The target is a DUF4830 domain-containing protein from Bacillaceae: MKKFFFLTVCFLLITLTACSEKEQTIDMNRVSKETMITKKYLEEKGYTLVSFVGKSREVLTKEYLASIRGQQEWKVQPVKPDPFIGKAIQRVTFVVKNHPLNKQYHGEIRVTVFLYQNKVIGGTSFAPENDGAVHSLDGKND

The starting design is a 65-residue minibinder: MEEVIKQIAKELAKKVPGDKLYELILRVVNRLEYEFPELEGWDEVEKIIKKEASIAYKAEKARRQ

Structure prediction before any mutation:
Amino acid sequence: MKKFFFLTVCFLLITLTACSEKEQTIDMNRVSKETMITKKYLEEKGYTLVSFVGKSREVLTKEYLASIRGQQEWKVQPVKPDPFIGKAIQRVTFVVKNHPLNKQYHGEIRVTVFLYQNKVIGGTSFAPENDGAVHSLDGKND
Amino acid sequence: MEEVIKQIAKELAKKVPGDKLYELILRVVNRLEYEFPELEGWDEVEKIIKKEASIAYKAEKARRQ
């Protein structure tokens, strides 16, 4: 009876220990190369990094570029997607402050940076309070 | 997922000018990427977005009459 109660308590303590890892701090040993390149790029632009959102990979097929997502992200780029057709693009997203869009919007800005072969080739930004108006990485094009 | 898209489209339709269905579609796409960064199956998701955005757009246009 006491031994079963102690085992139950031990299981609960194990689950509570797992909860202590909810705070998501950026650990340099666990950050991908693409994320590091993006972090440095955004810091060089003068943006204040608030949090890392995530990364994704997209192959720029003709079908993707014709899709709504492809049209949205590439209509605001200063360059055409043509050199990257058929290639895999890495996309890294951060929440930032002190971004050009903050001249118009007070909240945090979401920035997605596009990488190919570890080089920044473009990106997007938007203010969540603006509910889906997508701009270029630096906020200049829409 | 389809119900989530429907509710987002209804919310955003109130914010988009009445002659801008394509702008509504773009905003729904962006909101889903923001809310669900790990979302997959975008070919089917975009079809649902077009449908639900069209419904919400027409309903909002009628409300403004």
């Amino acid at each position: 009876m006491k031994k079963f109660f102690f085992l139950t308590v031990c299981f609960l303590l194990i689950t509570l220990t797992a909860c202590s890892e909810k705070e998501q701090t950026i650990d340099m040993n666990r950050v991908s190369k693409e994320t590091m390149i993006t972090k440095k790029y955004l810091e060089e632009k003068g943006y204040t990094l608030v949090s890392f959102v995530g990364k994704s990979r997209e192959v720029l097929t003709k079908e993707y570029l014709a899709s709504i997502r492809g049209q949205q992200e590439w209509k605001v780029q200063p360059v055409k997607p043509d050199p990257f057709i058929g290639k895999a693009i890495q996309r890294v997203t951060f929440v930032v402050k002190n971004h050009p869009l903050n001249k118009q919007y007070h909240g945090e800005i979401r920035v997605t940076v596009f990488l190919y072969q570890n080089k920044v080739i473009g990106g997007t930004s938007f203010a969540p309070e603006n509910d889906g108006a997508v701009h270029s990485l630096d906020g200049k094009n829409d | 997922m389809e119900e989530v898209i429907k509710q987002i489209a209804k919310e955003l339709a109130k914010k988009v000018p009445g002659d801008k269905l394509y702008e509504l579609i773009l905003r729904v796409v962006n909101r889903l990427e923001y809310e669900f960064p790990e979302l997959e199956g975008w070919d089917e998701v975009e079809k649902i977005i077009k449908k639900e955005a069209s419904i919400a757009y027409k309903a909002e246009k009628a409300r403004r009459q």

The site has a helical side, with target residues I68, R69, Q72 and E73, a stretch of sheet carrying V53 to K55, R91, R110 and F126, and a loop from P128 to V134 that presents D131. The binder lays its second helix across all three. Its first helix reaches target D131, and its third meets target I68 and R69. All structures and binding effects described here are predicted by computation, not measured. Each mutant is built on the best design so far, called the reference, and compared with it.

## Mutant 1: positions 27, 31 and 46

R27→K + R31→L + E46→A is computed to be strongly unfavorable. In the starting binder, R27 hydrogen-bonds to the backbone of target D131, R31 forms a salt bridge with its side chain, and E46 hydrogen-bonds to the backbone of target I68 and R69. Leucine and alanine cannot make such side-chain bonds, which may be why no reliable pose emerges, but the three effects cannot be separated.

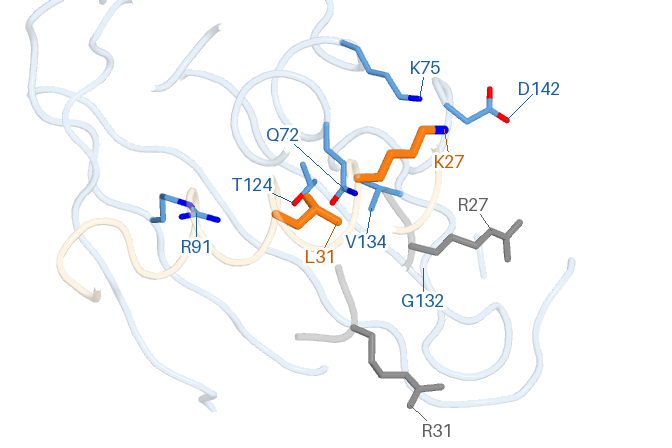
R27→K and R31→L on the earlier pose, with old side chains gray, new ones orange, and target residues including Q72, G132 and V134 blue. The close-ups each come from a single predicted structure, whose polar contacts are dashed; the discussion ignores those that don't recur across predictions.

## Mutant 2: position 25

With I25→K, predicted affinity rises sharply, and this becomes the reference. The lysine rests against target I68 as the isoleucine did, presumably through its aliphatic stem, and binder L26 gains a contact with target K75. These small changes do not explain so large a gain.

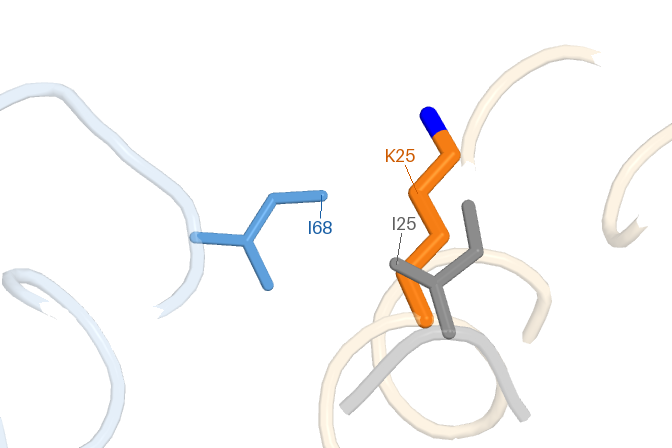
I25→K beside target I68.

## Mutant 3: position 29

V29→S comes out ahead in the prediction and is carried forward. Valine touches target I68 and R69, whereas the smaller serine reaches only I68. Binder I49 takes over from K25 against I68, and binder E33 loses its salt bridge to R69. The contacts offer no clear reason for the improvement.

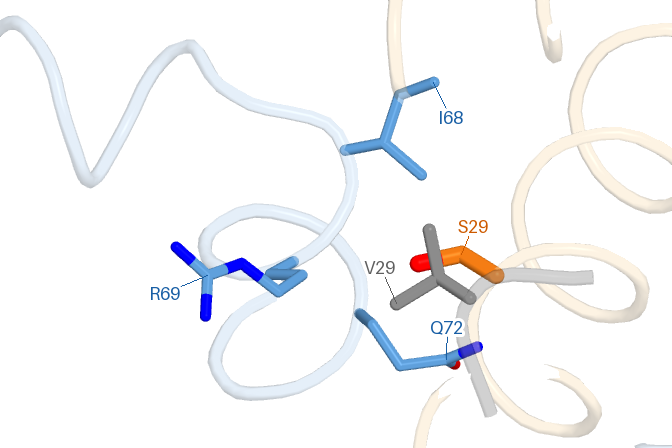
V29→S with target I68, R69 and Q72.

## Mutant 4: position 46

Predicted affinity falls steeply with E46→K. The glutamate lies against target S67 and I68 and accepts hydrogen bonds from the backbone of I68 and R69. Lysine cannot accept those bonds and would bring positive charge near R69, a likely reason the binder can no longer be placed with confidence.

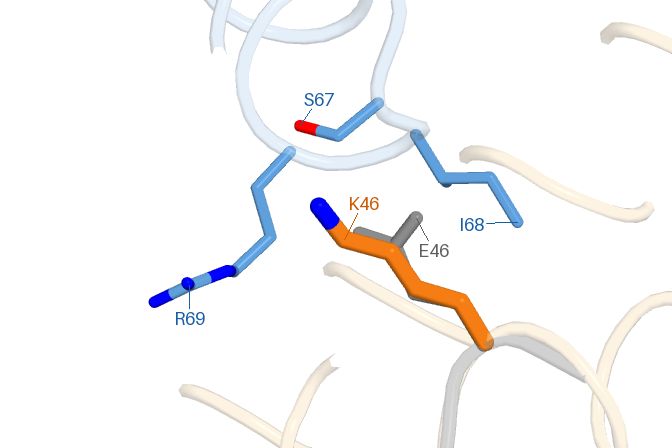
E46→K on the earlier pose, near target S67, I68 and R69.

## Mutant 5: positions 16, 27 and 46

V16→Y + R27→K + E46→I is computed to be favorable, and all three replacements stay. Binder V16 has no steady partner, but tyrosine both touches and hydrogen-bonds to target D131. Position 27 moves from target A133 to D131, while I46 gives up the glutamate's backbone bonds and sits against target Y64 and S67.

The pose shifts as well. Binder E33 now pairs with target R69 and R91, and binder Y22 and L26 lose hydrogen bonds to target Q71 and Q72, respectively. Fuller engagement of D131 may help, though no single replacement can take the credit here.

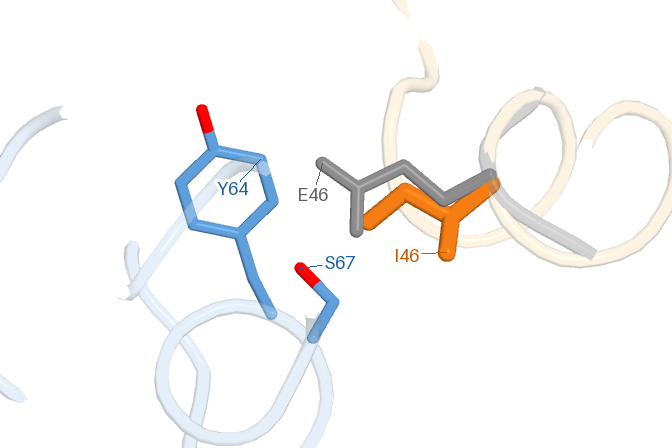
E46→I with target Y64 and S67, the old binder overlaid on the new pose.

## Mutant 6: positions 22, 29 and 38

Y22→L + S29→V + E38→H comes out ahead in the prediction and becomes the reference. L22 keeps the tyrosine's contact with target I68, and the restored V29 spans I68 and R69, where serine by now touches only R69. H38 merely grazes the strand where glutamate hydrogen-bonded to the backbone of target K55.

Elsewhere, binder K25 returns to I68 and N30 engages target Q72 and F126, while binder E33 releases target R91 and binder E40 leaves target S56 and R57. Better packing at the center plausibly outweighs these polar losses.

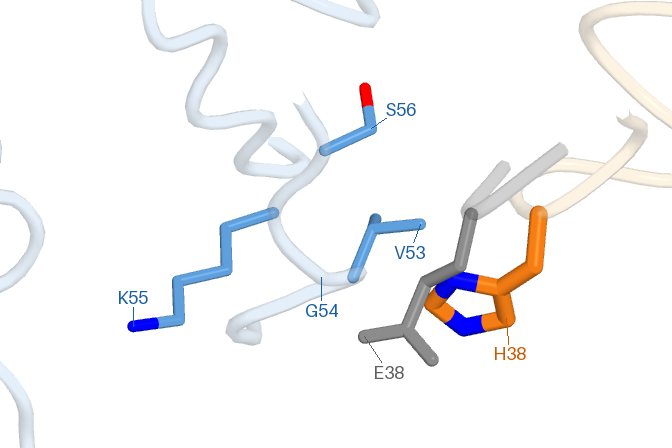
E38→H alongside target V53, G54, K55 and S56.

## Mutant 7: position 43

D43→Y comes out far behind in the prediction. The aspartate only brushes target E63, yet with tyrosine there is no dependable pose. The ring may be hard to accommodate, but so faint a contact does not account for the result.

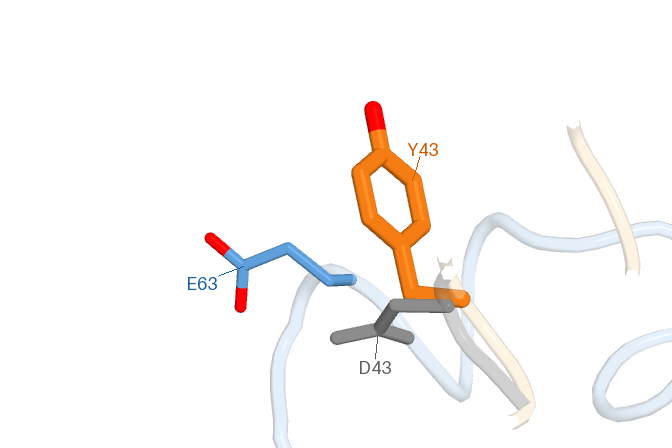
D43→Y on the earlier pose, near target E63.

## Mutant 8: positions 12, 22 and 26

With L12→T + L22→S + L26→F, predicted affinity falls sharply. Binder L12 hardly reaches target D131, but L22 and L26 both cover target I68, and L26 also meets Q72. Shrinking one leucine of that pair while enlarging the other could spoil the fit. The mutant has no convincing placement, and the individual effects are unresolved.

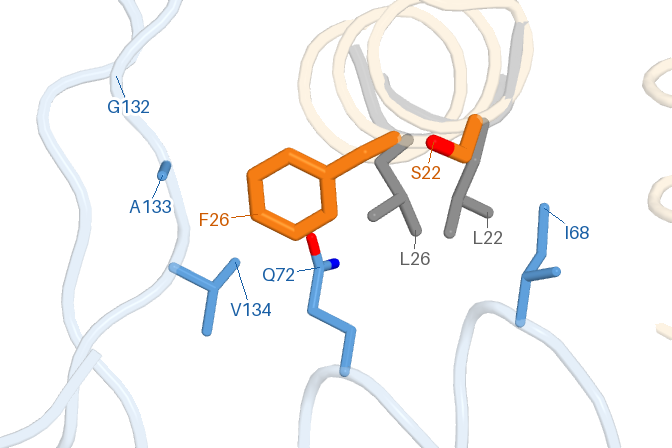
L26→F and L22→S on the earlier pose, with target I68, Q72 and G132 to V134.

## Mutant 9: position 33

E33→W is computed to be very unfavorable. Glutamate forms a salt bridge with target R69, despite lying near the like-charged E73. Tryptophan lies against target R69 and R91 and hydrogen-bonds to E73, which looks attractive locally. However, the salt bridge is gone, binder L22 and K25 leave target I68, and V29 leaves R69. The bulky ring seems to gain its contacts at the expense of the central ones.

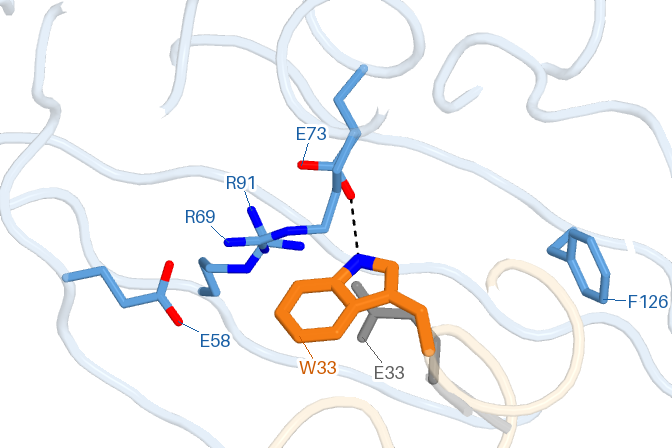
E33→W among target E58, R69, E73, R91 and F126.

## Mutant 10: position 22

The reversion L22→Y comes out far behind in the prediction. Leucine sits against target I68, and the tyrosine version yields no trustworthy pose. Earlier references carry tyrosine against that same residue, so the preference for leucine probably depends on the replacements made around it.

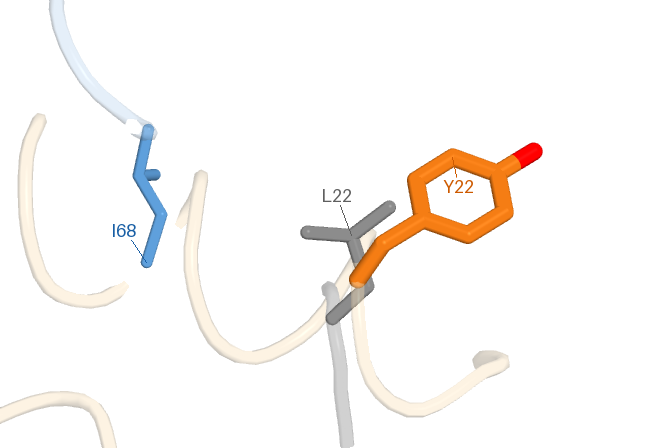
L22→Y next to target I68.

## Mutant 11: position 34

Y34→G makes predicted affinity fall a long way. The binder's ring lies against target R110 and P128, and without it the complex is poorly defined. Glycine removes that whole packing surface and may also loosen the second helix.

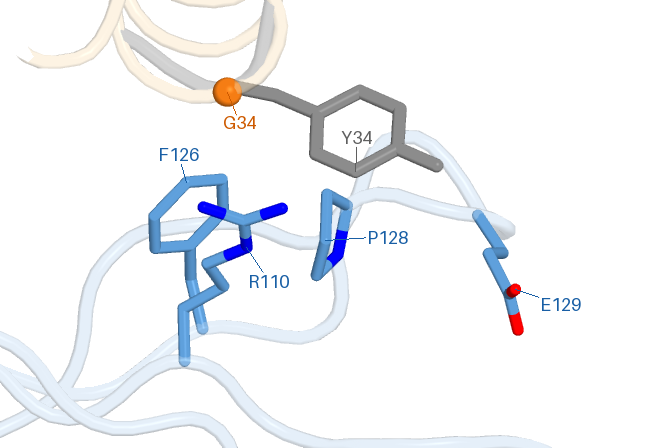
Y34→G on the earlier pose, with target R110, F126, P128 and E129.

## Mutant 12: position 26

L26→S leaves predicted affinity about level, and the reference keeps leucine. Serine trades packing against target I68 and Q72 for a hydrogen bond to Q72. Binder N30 gains a bond to the backbone of target G132, while V29 and I46 lose touch with I68. The polar gains appear to balance the lost packing.

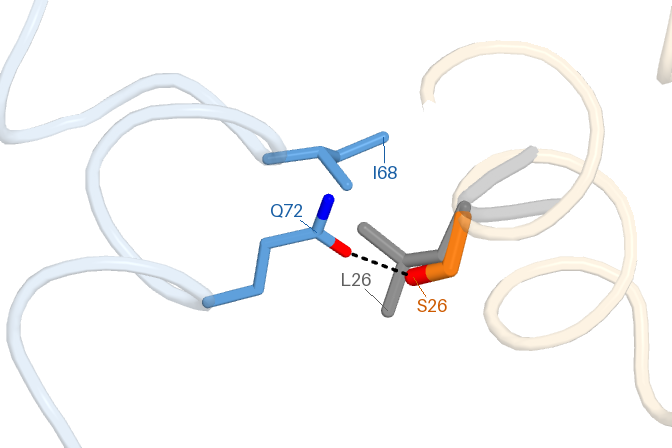
L26→S with target I68 and Q72, the old binder overlaid on the new pose.

## Mutant 13: position 42

W42→Y is computed to be strongly unfavorable. The tryptophan lies against target R69, and a broad indole is a good partner for an arginine. Tyrosine gives no reliable pose, suggesting that a smaller aromatic ring is not enough.

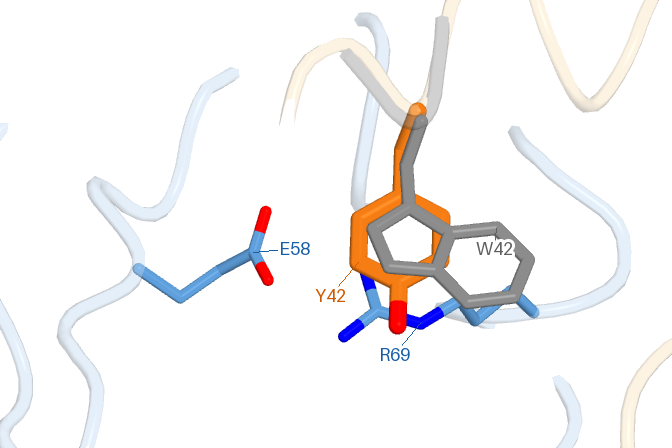
W42→Y on the earlier pose, near target E58 and R69.

## Mutant 14: position 33

Predicted affinity falls with E33→D. Aspartate keeps the salt bridge to target R69 and remains near E73, but binder N30 loses its contact with target F126. Perhaps the helix has to adjust for the shorter side chain to reach its partner.

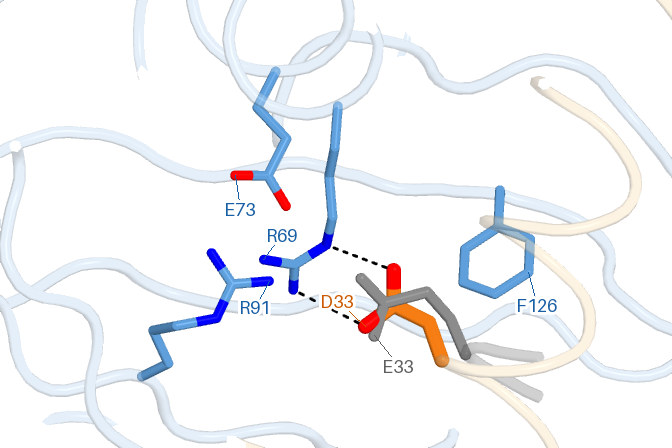
E33→D among target R69, E73, R91 and F126.

## Mutant 15: position 31

R31→H comes out far behind in the prediction. Arginine forms a salt bridge with target D131, which the shorter, mostly neutral histidine is unlikely to maintain, and the binder's placement becomes uncertain. Loss of the same bridge may have contributed in mutant 1.

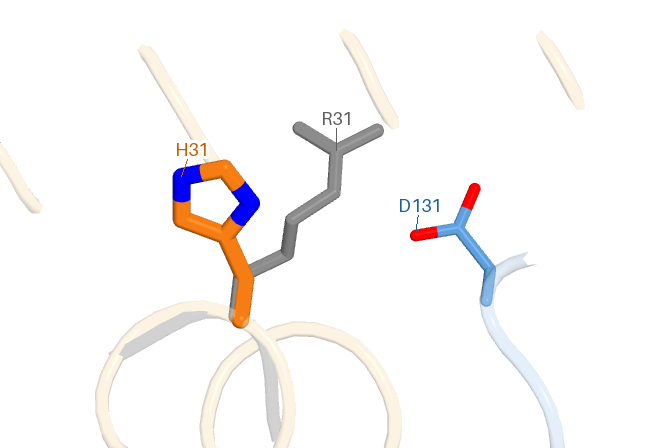
R31→H on the earlier pose, beside target D131.

## Mutant 16: positions 16, 26 and 30

Y16→D + L26→N + N30→E is computed to be highly unfavorable. In the reference, Y16 bonds to target D131, L26 covers target I68 and Q72, and N30 contacts Q72 and F126. The mutant has no credible pose. Two added carboxylates near the acidic D131 loop could be repulsive, although no one replacement can be blamed.

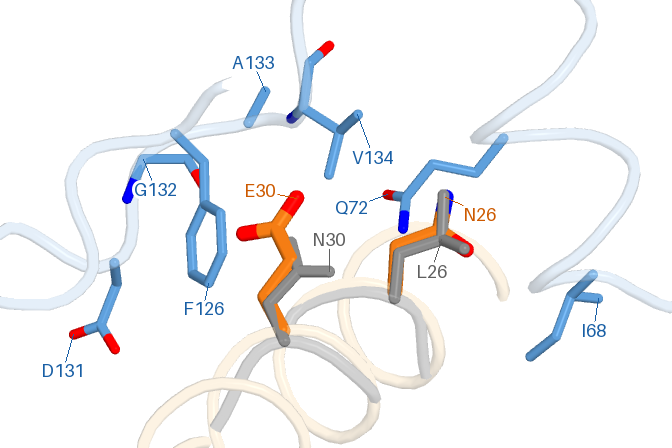
N30→E and L26→N on the earlier pose, with target residues including I68, Q72, F126 and D131.

## Mutant 17: position 27

With K27→R, predicted affinity falls steeply. Lysine nestles against target D131, whereas arginine only skims D131 and G132, and binder L22 loses target I68. New contacts from binder L12, E33 and H38 evidently do not compensate. Since the charge is unchanged, shape probably decides the matter in this background.

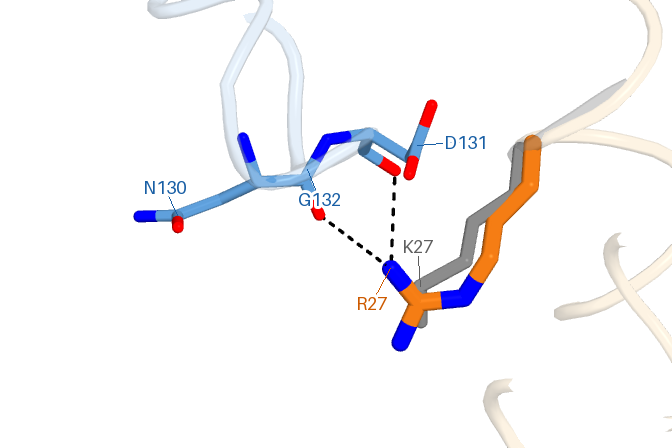
K27→R beside target N130, D131 and G132.

## The final design

The best design overall is mutant 6: MEEVIKQIAKELAKKYPGDKLLELKLKVVNRLEYEFPHLEGWDEVIKIIKKEASIAYKAEKARRQ

It differs from the start by V16→Y + Y22→L + I25→K + R27→K + E38→H + E46→I, and comes out far ahead of it in the prediction, with a confidently modelled interface.

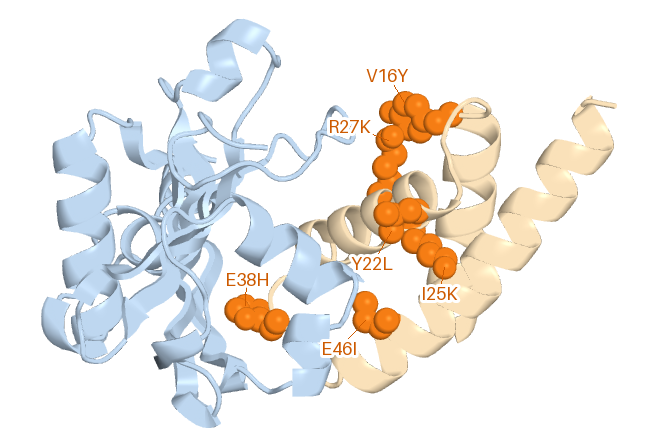
The final complex, with the target pale blue, the binder pale orange, and side chains that differ from the start as orange spheres.

## What the target wants

Around target D131, the predictions favor positive charge and hydrogen-bond donors: binder K15, Y16, lysine rather than arginine at 27, and arginine at 31. Around target I68 they favor aliphatic packing from binder L22, K25, L26, V29 and I46, although serine is tolerated at 26 and was favorable at 29 in an earlier background.

Target R69 is best served by a glutamate at binder position 33 and a tryptophan at 42. Binder N30 links target Q72 and F126, and the ring of Y34 covers target R110 and P128.

The predictions argue against tryptophan or aspartate at 33, tyrosine at 43 or, in the final setting, at 22, and lysine at 46. They also disfavor the smaller side chains tried at 31, 34 and 42 and, less certainly, added acids near target D131.